# Mutating a nanobody against a winged helix-turn-helix regulator

The target was a winged helix-turn-helix transcriptional regulator from Bacillota: MDPYLASLNEMFTTTYRSVLKVEEVMLRYLSNNSLTISEMHMLESIGKLGGDGTITDIAQDLEITPPSVTMAVKRLEKKGYITKDRSSVDGRRVRVRLTEAGRRAETAHRYFHRQMVRAVAGILEPAEREALLSALGRINEFMRQKVEEYDGARRENA

The starting binder was a 119-residue nanobody: QVQLQESGGGLVQAGGSLRLSCAASGSTSGIFAMGWYRQAPGKLRELVAAILIFDFTWYADSVKGRFTISRDNAKNTVYLQMNSLKAEDTAVYYCNALDVRGNLEYHYWGQGTQVTVSS

Here is the predicted structure of the unmutated complex.
Amino acid sequence: MDPYLASLNEMFTTTYRSVLKVEEVMLRYLSNNSLTISEMHMLESIGKLGGDGTITDIAQDLEITPPSVTMAVKRLEKKGYITKDRSSVDGRRVRVRLTEAGRRAETAHRYFHRQMVRAVAGILEPAEREALLSALGRINEFMRQKVEEYDGARRENA
Amino acid sequence: QVQLQESGGGLVQAGGSLRLSCAASGSTSGIFAMGWYRQAPGKLRELVAAILIFDFTWYADSVKGRFTISRDNAKNTVYLQMNSLKAEDTAVYYCNALDVRGNLEYHYWGQGTQVTVSS
């Protein structure tokens, strides 16, 4: 393997694992061992949708299946982080919103992430910050396109 | 190999204030969080306040607005300023440090300091 590519692979893998560990431990304090990273992302999507989000809206936002959202919403409701709201006029339309506990968890998580990013930026030179942001942007777009190609192929074969 | 030394407990009248200190020594480079737990007689030990990396702070609902946690990184020391103390704050207060080394996690505990709030 090209020495540069070997070093890049090691640095990428190590950085990714470290960020996940930091987030995992933070969530244990924030939620008293109640929330996983996946569940926290669900709460963020629900909050982003402002209490008007349906199962389908959340599934589209997170790019996962509606049954997966349904299962996660049930677990989060049981844990006290969300509630379901059914209209008496349209009982089939279920909207999902955060409880006070859910809002506090989502707000604290966003604040922690902001502090982490600020700390990381503080160790970088200005030129390194710009280069990193540009490189991540290109990587994210590349990965998004690959996911769309996969989904397109899967739908044609269904 | 983290040792914790608490100080600052004592007897205080309701409405008064105390400041607890916890100095950490030994292999402190991996400390992710430091904080205070308390245990009243016949009750389970409960987390009261914590300060994490990046100065993220957390407080139990029962103490929000009355207690403030802070850290002096140069001294590896954490402080708990306890204001507007109430009888229900009476407990043994324990300093805790969470040390994270890769996938391994270790909790270290102080010996505890008594806080007694009289009417």

All structures and binding effects described here were predicted by computer, and none was measured. Residues are numbered sequentially along each chain, without an antibody numbering scheme.

The site was helical and largely hydrophobic. Binder F32, in CDR1, lay against target V22, V25 and M26, while binder A33, A50, L52 and L98 gathered around target Y29. In CDR2, F54 reached target V22, F112, Q115, M116 and A119, and F56 met target A108, Y111 and F112. Salt bridges joined binder D61 to target R104, and binder E105 to target K21 and R28.

Each trial mutated the best binder so far, called the parent.

## 1. F56Y and N96I

In silico, F56Y with N96I lowered predicted affinity sharply, and the parent was kept. The variant could not be placed reliably on the target. Tyrosine added a hydroxyl beside target A108, Y111 and F112, where burying it may have been costly. However, N96I also removed a polar group near target Y29, so the cause remained open.

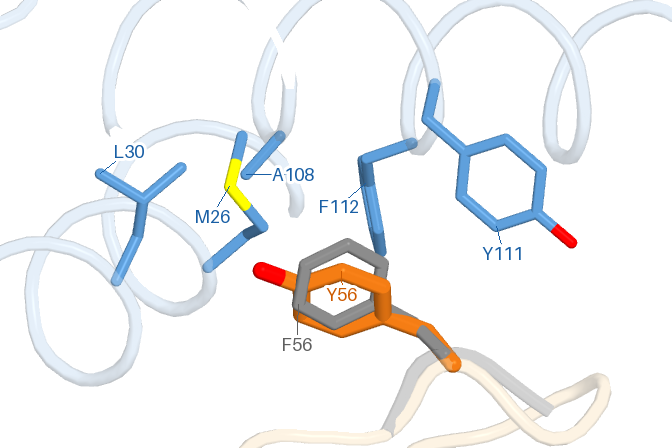
F56Y is laid onto the parent's pose, with the old side chain gray, the new one orange, and target M26, L30, A108, Y111 and F112 blue. In every panel, a dashed line is a polar contact in that particular model; the text follows the consensus of the predictions, so the two can differ.

## 2. F32M, A33F and F54Y

Between the parent and the variant with F32M, A33F and F54Y, the better predicted binder was by far the parent. No dependable complex emerged. Losing the ring against target V22, V25 and M26, crowding target Y29, or pushing a hydroxyl toward target M116 and A119 could each have contributed.

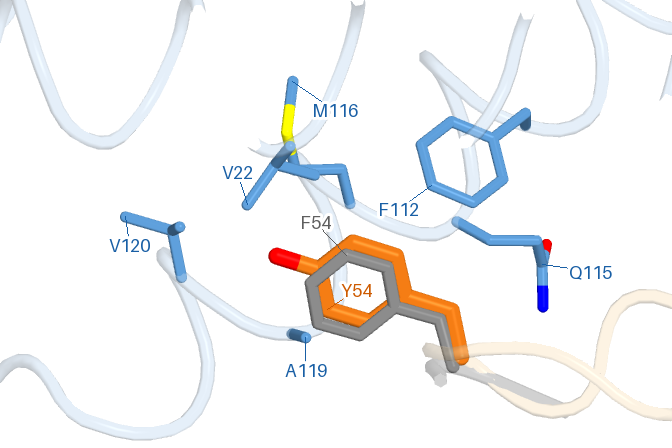
F54Y is overlaid on the parent's pose near target V22, F112, Q115, M116 and A119.

## 3. L52T

L52T in CDR2 strongly disfavored predicted binding and was dropped. Leucine had rested against target M26 and Y29, whereas the variant had no convincing binding position. Threonine is shorter and more polar, so this lone mutation suggested a need for hydrophobic bulk here.

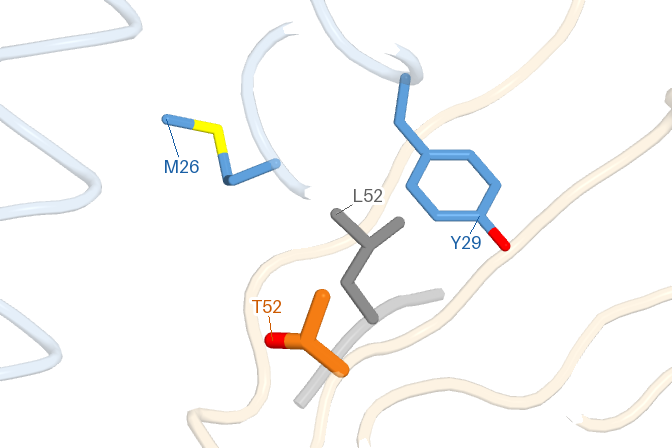
L52T is shown with target M26 and Y29.

## 4. F56L and N96T

Incorporating F56L and N96T left predicted affinity about the same, so the parent stayed. Binder L56 still met target Y111 and F112, trading A108 for L30, while T96 made no lasting contact. Elsewhere, binder I53 left target V22, but gains included a hydrogen bond from the F54 backbone to target Y111. An aromatic ring thus seemed dispensable at position 56.

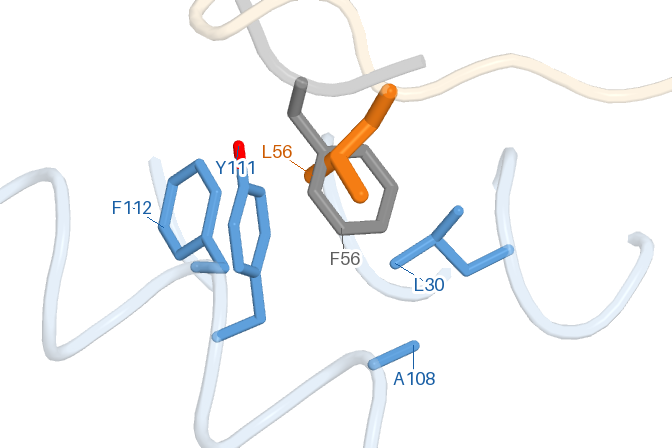
F56L appears among target L30, A108, Y111 and F112.

## 5. L52I, L98I and N103Y

For L52I, L98I and N103Y, the computed consequence was weaker binding, and none was retained. Both isoleucines kept the leucines' partners. Binder Y103 even gained contact with target R17 and a backbone hydrogen bond to target K21. The contacts did not explain the decline.

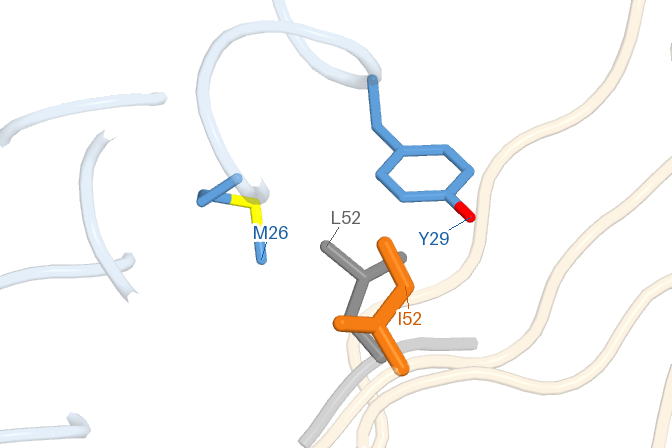
L52I is shown beside target M26 and Y29.

## 6. G102S

With G102S, predicted binding stayed roughly put, and the parent was kept. Glycine had grazed target K21, and serine found no stable partner. Binder W58 gained a hydrogen bond to the backbone of target Y29, while binder E105 came near the like-charged target E24, perhaps offsetting it.

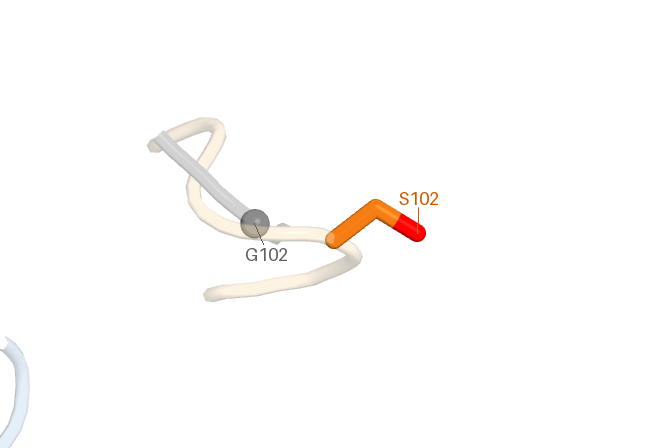
G102S is shown with no target residue close enough to draw.

## 7. L104R and E105K

In silico, L104R with E105K raised predicted affinity, and this variant became the parent. Binder position 104 had no steady partner before or after. K105 gave up the salt bridges to target K21 and R28 and only brushed R28, while binder G102 gained a backbone hydrogen bond to K21. CDR3 may have settled differently, but neither mutation could be credited alone.

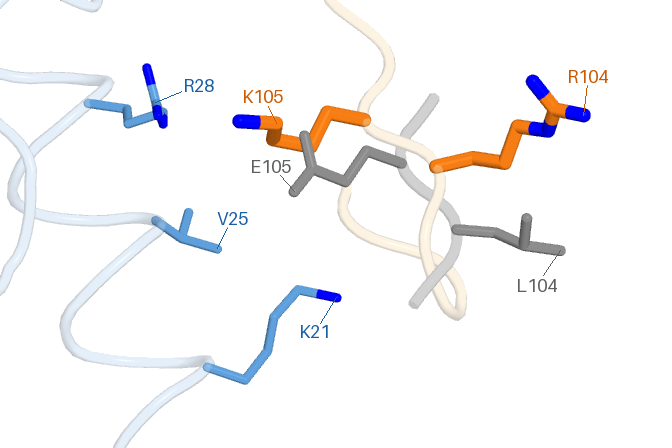
E105K and L104R appear with target K21, V25 and R28.

## 8. G102W

Of the parent and the G102W variant, the better predicted binder was the parent. The backbone hydrogen bond to target K21 disappeared, and tryptophan supplied no lasting contact in return. Since the small serine had been tolerated in the earlier parent, bulk may have disturbed the loop.

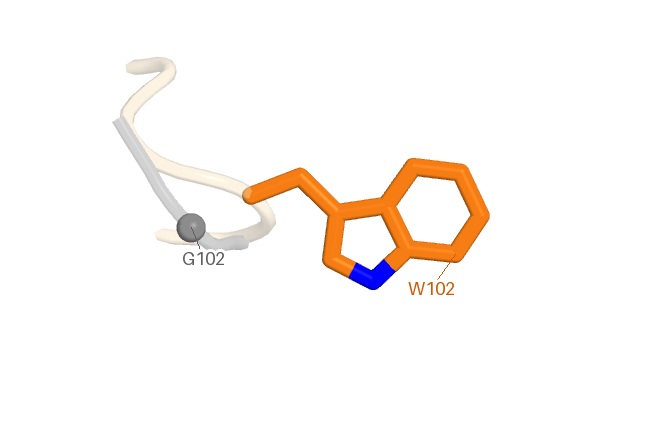
G102W is shown with no target residue within drawing range.

## 9. D99L

D99L in CDR3 favored predicted binding and was carried forward. Neither aspartate nor leucine touched the target consistently, so contacts did not account for the gain. Removing the charge may have influenced the loop's shape.

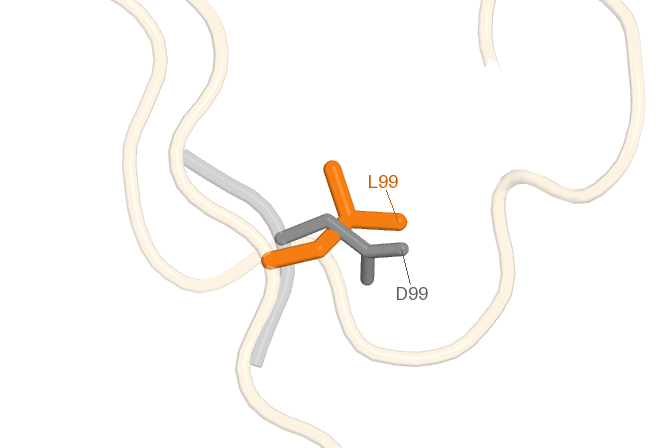
D99L appears without any target residue near enough to include.

## 10. F54V and L98M

Incorporating F54V and L98M greatly reduced predicted affinity, and both were discarded. The variant lacked a trustworthy pose. Valine probably could not span the patch from target V22 to M116 and A119 as phenylalanine had, although the flexible methionine beside target Y29 may also have mattered.

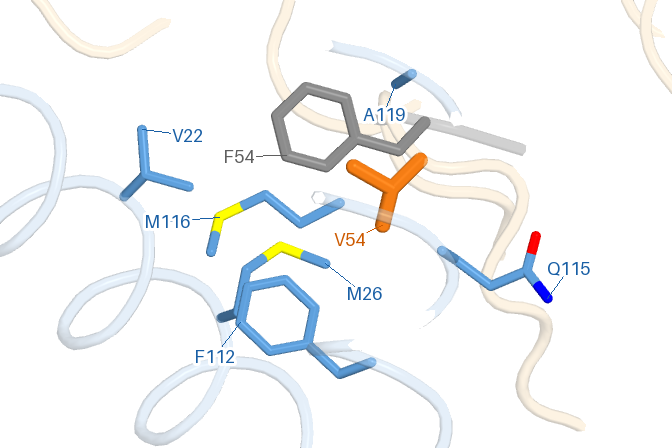
F54V is shown among target V22, M26, F112, Q115, M116 and A119.

## 11. M34Y, G35Y and L98R

For M34Y, G35Y and L98R, the modelled result was far weaker binding, so the parent stood. Binder M34 and G35 had skimmed target Y29, and L98 had pressed against it. The variant could not be positioned with confidence, possibly because the new rings and charge overcrowded that spot.

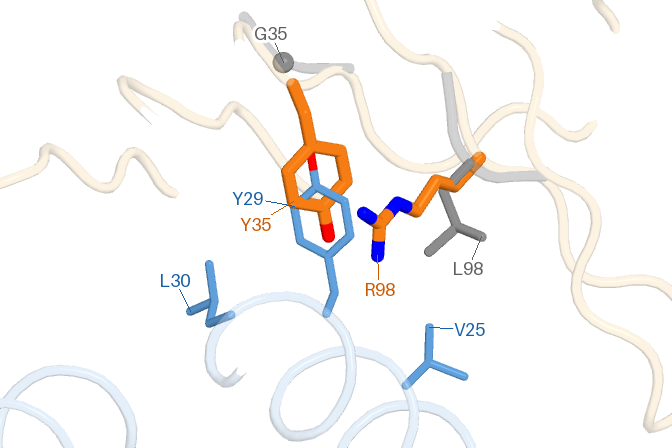
L98R and G35Y are laid onto the parent's pose near target V25, Y29 and L30.

## 12. F32L, T57I and L98I

With F32L, T57I and L98I, predicted binding fell steeply, and the set was dropped. No reliable complex was found. The mutations shrank the side chain covering target V22, V25 and M26 and altered those near target Y111 and Y29. L98I had now appeared in two losing variants, though never alone.

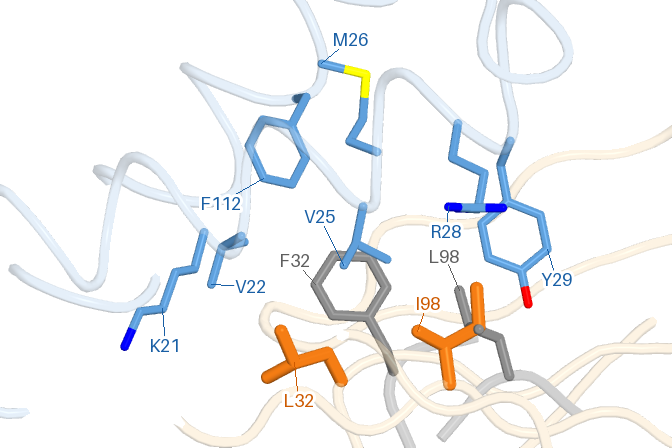
F32L and L98I appear with target residues including V22, V25, M26 and Y29.

## 13. A33G, F56K and N103S

In silico, A33G, F56K and N103S lowered expected affinity drastically, leaving the parent in place. The variant's placement was uncertain. Binder F56 had nestled among target L30, A108, Y111 and F112, probably a poor setting for lysine's charge. A33G also removed a methyl group from against target Y29, while N103 had only grazed target K21.

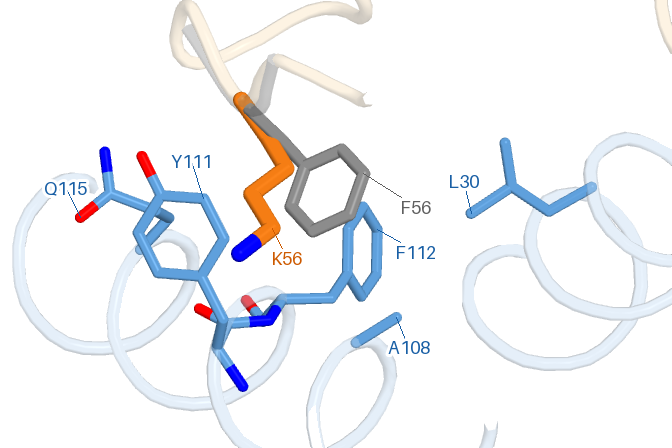
F56K is overlaid on the parent's pose with target L30, A108, Y111, F112 and Q115.

## 14. F56K and H107W

Between the parent and the variant with F56K and H107W, the parent was predicted to bind far better. Again no credible pose emerged. The repeat strengthened suspicion of lysine at position 56, but binder H107 had leaned on target Y29, where tryptophan may have been too large.

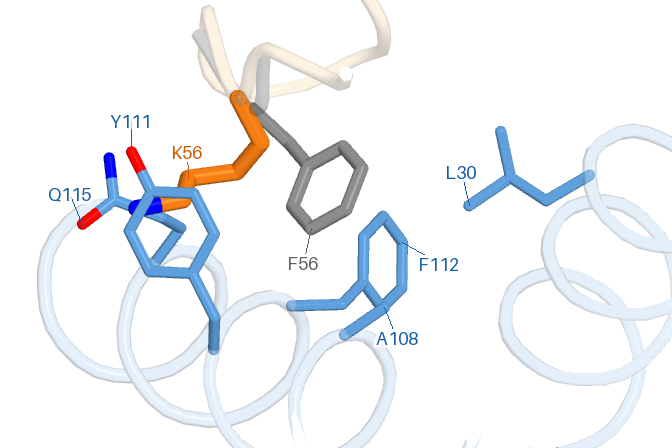
F56K is set on the parent's pose beside target L30, A108, Y111, F112 and Q115.

## 15. F54Y, F56S and V100Y

F54Y, F56S and V100Y in the binding loops heavily disfavored predicted binding and were not kept. The variant had no well-defined position on the target. Both phenylalanines around target F112 had become more polar, which plausibly weakened hydrophobic packing, and a large ring had replaced the valine against target V25.

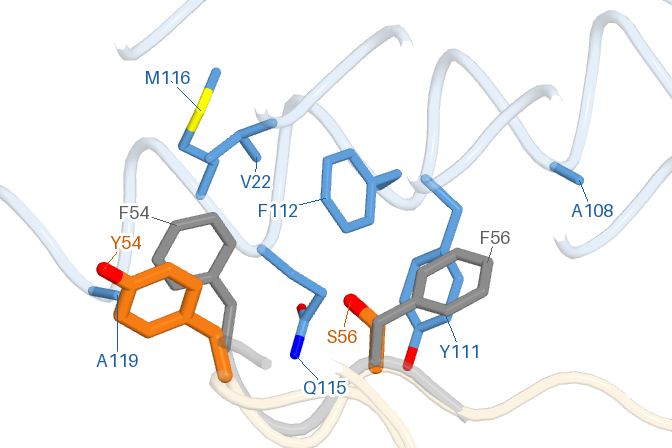
F54Y and F56S are laid onto the parent's pose near target residues including V22, Y111, F112 and M116.

## 16. M34R, T57K and K105E

Incorporating M34R, T57K and K105E boosted predicted affinity, and all three were kept. Binder R34 and K57 only brushed target Y29 and Y111, respectively, like their predecessors. The restored E105 regained its salt bridge with target R28 and lay against target V25. Target Y29 lost binder A50 but gained contact with Y37 and a hydrogen bond from N96, while binder L47 met target L30. Either the salt bridge or this repacking could have helped, although trial 7 had improved while losing that bridge.

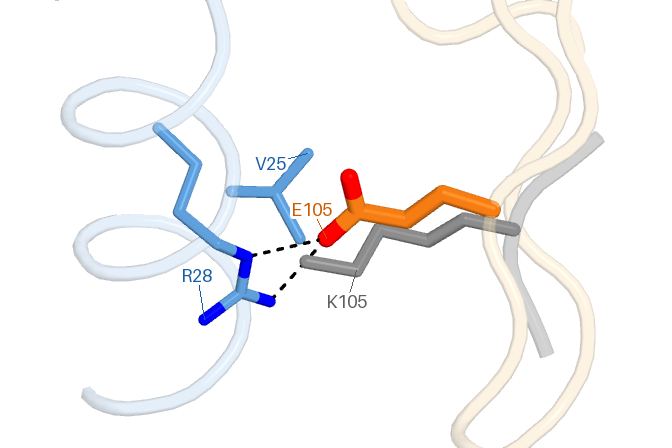
K105E is shown with target V25 and R28.

## The resulting design

The trial 16 variant was best overall and was predicted to bind far better than the start. It carried M34R, T57K, D99L and L104R: QVQLQESGGGLVQAGGSLRLSCAASGSTSGIFARGWYRQAPGKLRELVAAILIFDFKWYADSVKGRFTISRDNAKNTVYLQMNSLKAEDTAVYYCNALLVRGNREYHYWGQGTQVTVSS

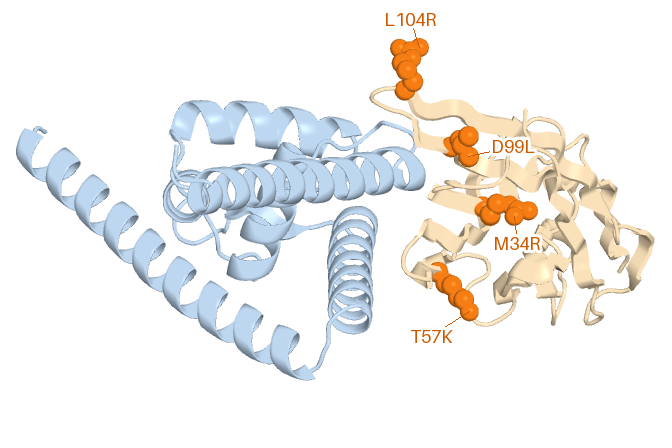
The final complex shows the target in pale blue and the binder in pale orange, with side chains that differ from the start as orange spheres.

## What this target wants

The predictions favored a hydrophobic binder surface: F32 over target V22, V25 and M26, leucine at 52 against target M26 and Y29, and F54 and F56 around target F112. Leucine also served at 56, in combination with N96T. Target Y29 was enclosed by the binder's small A33, together with Y37, L47, L98, H107 and the hydrogen-bonding N96. Acidic D61 and E105 on the binder paired with target R104 and R28, though the latter pairing appeared optional.

The predictions argued against threonine at 52 and tryptophan at 102. Combined mutations suggested, less certainly, avoiding polar or charged residues at 56, replacements for F32 or F54, and large additions at 33, 35, 98 or 107 beside target Y29. The favored design preserved the hydrophobic core and differed from the start only at positions with little or no direct target contact.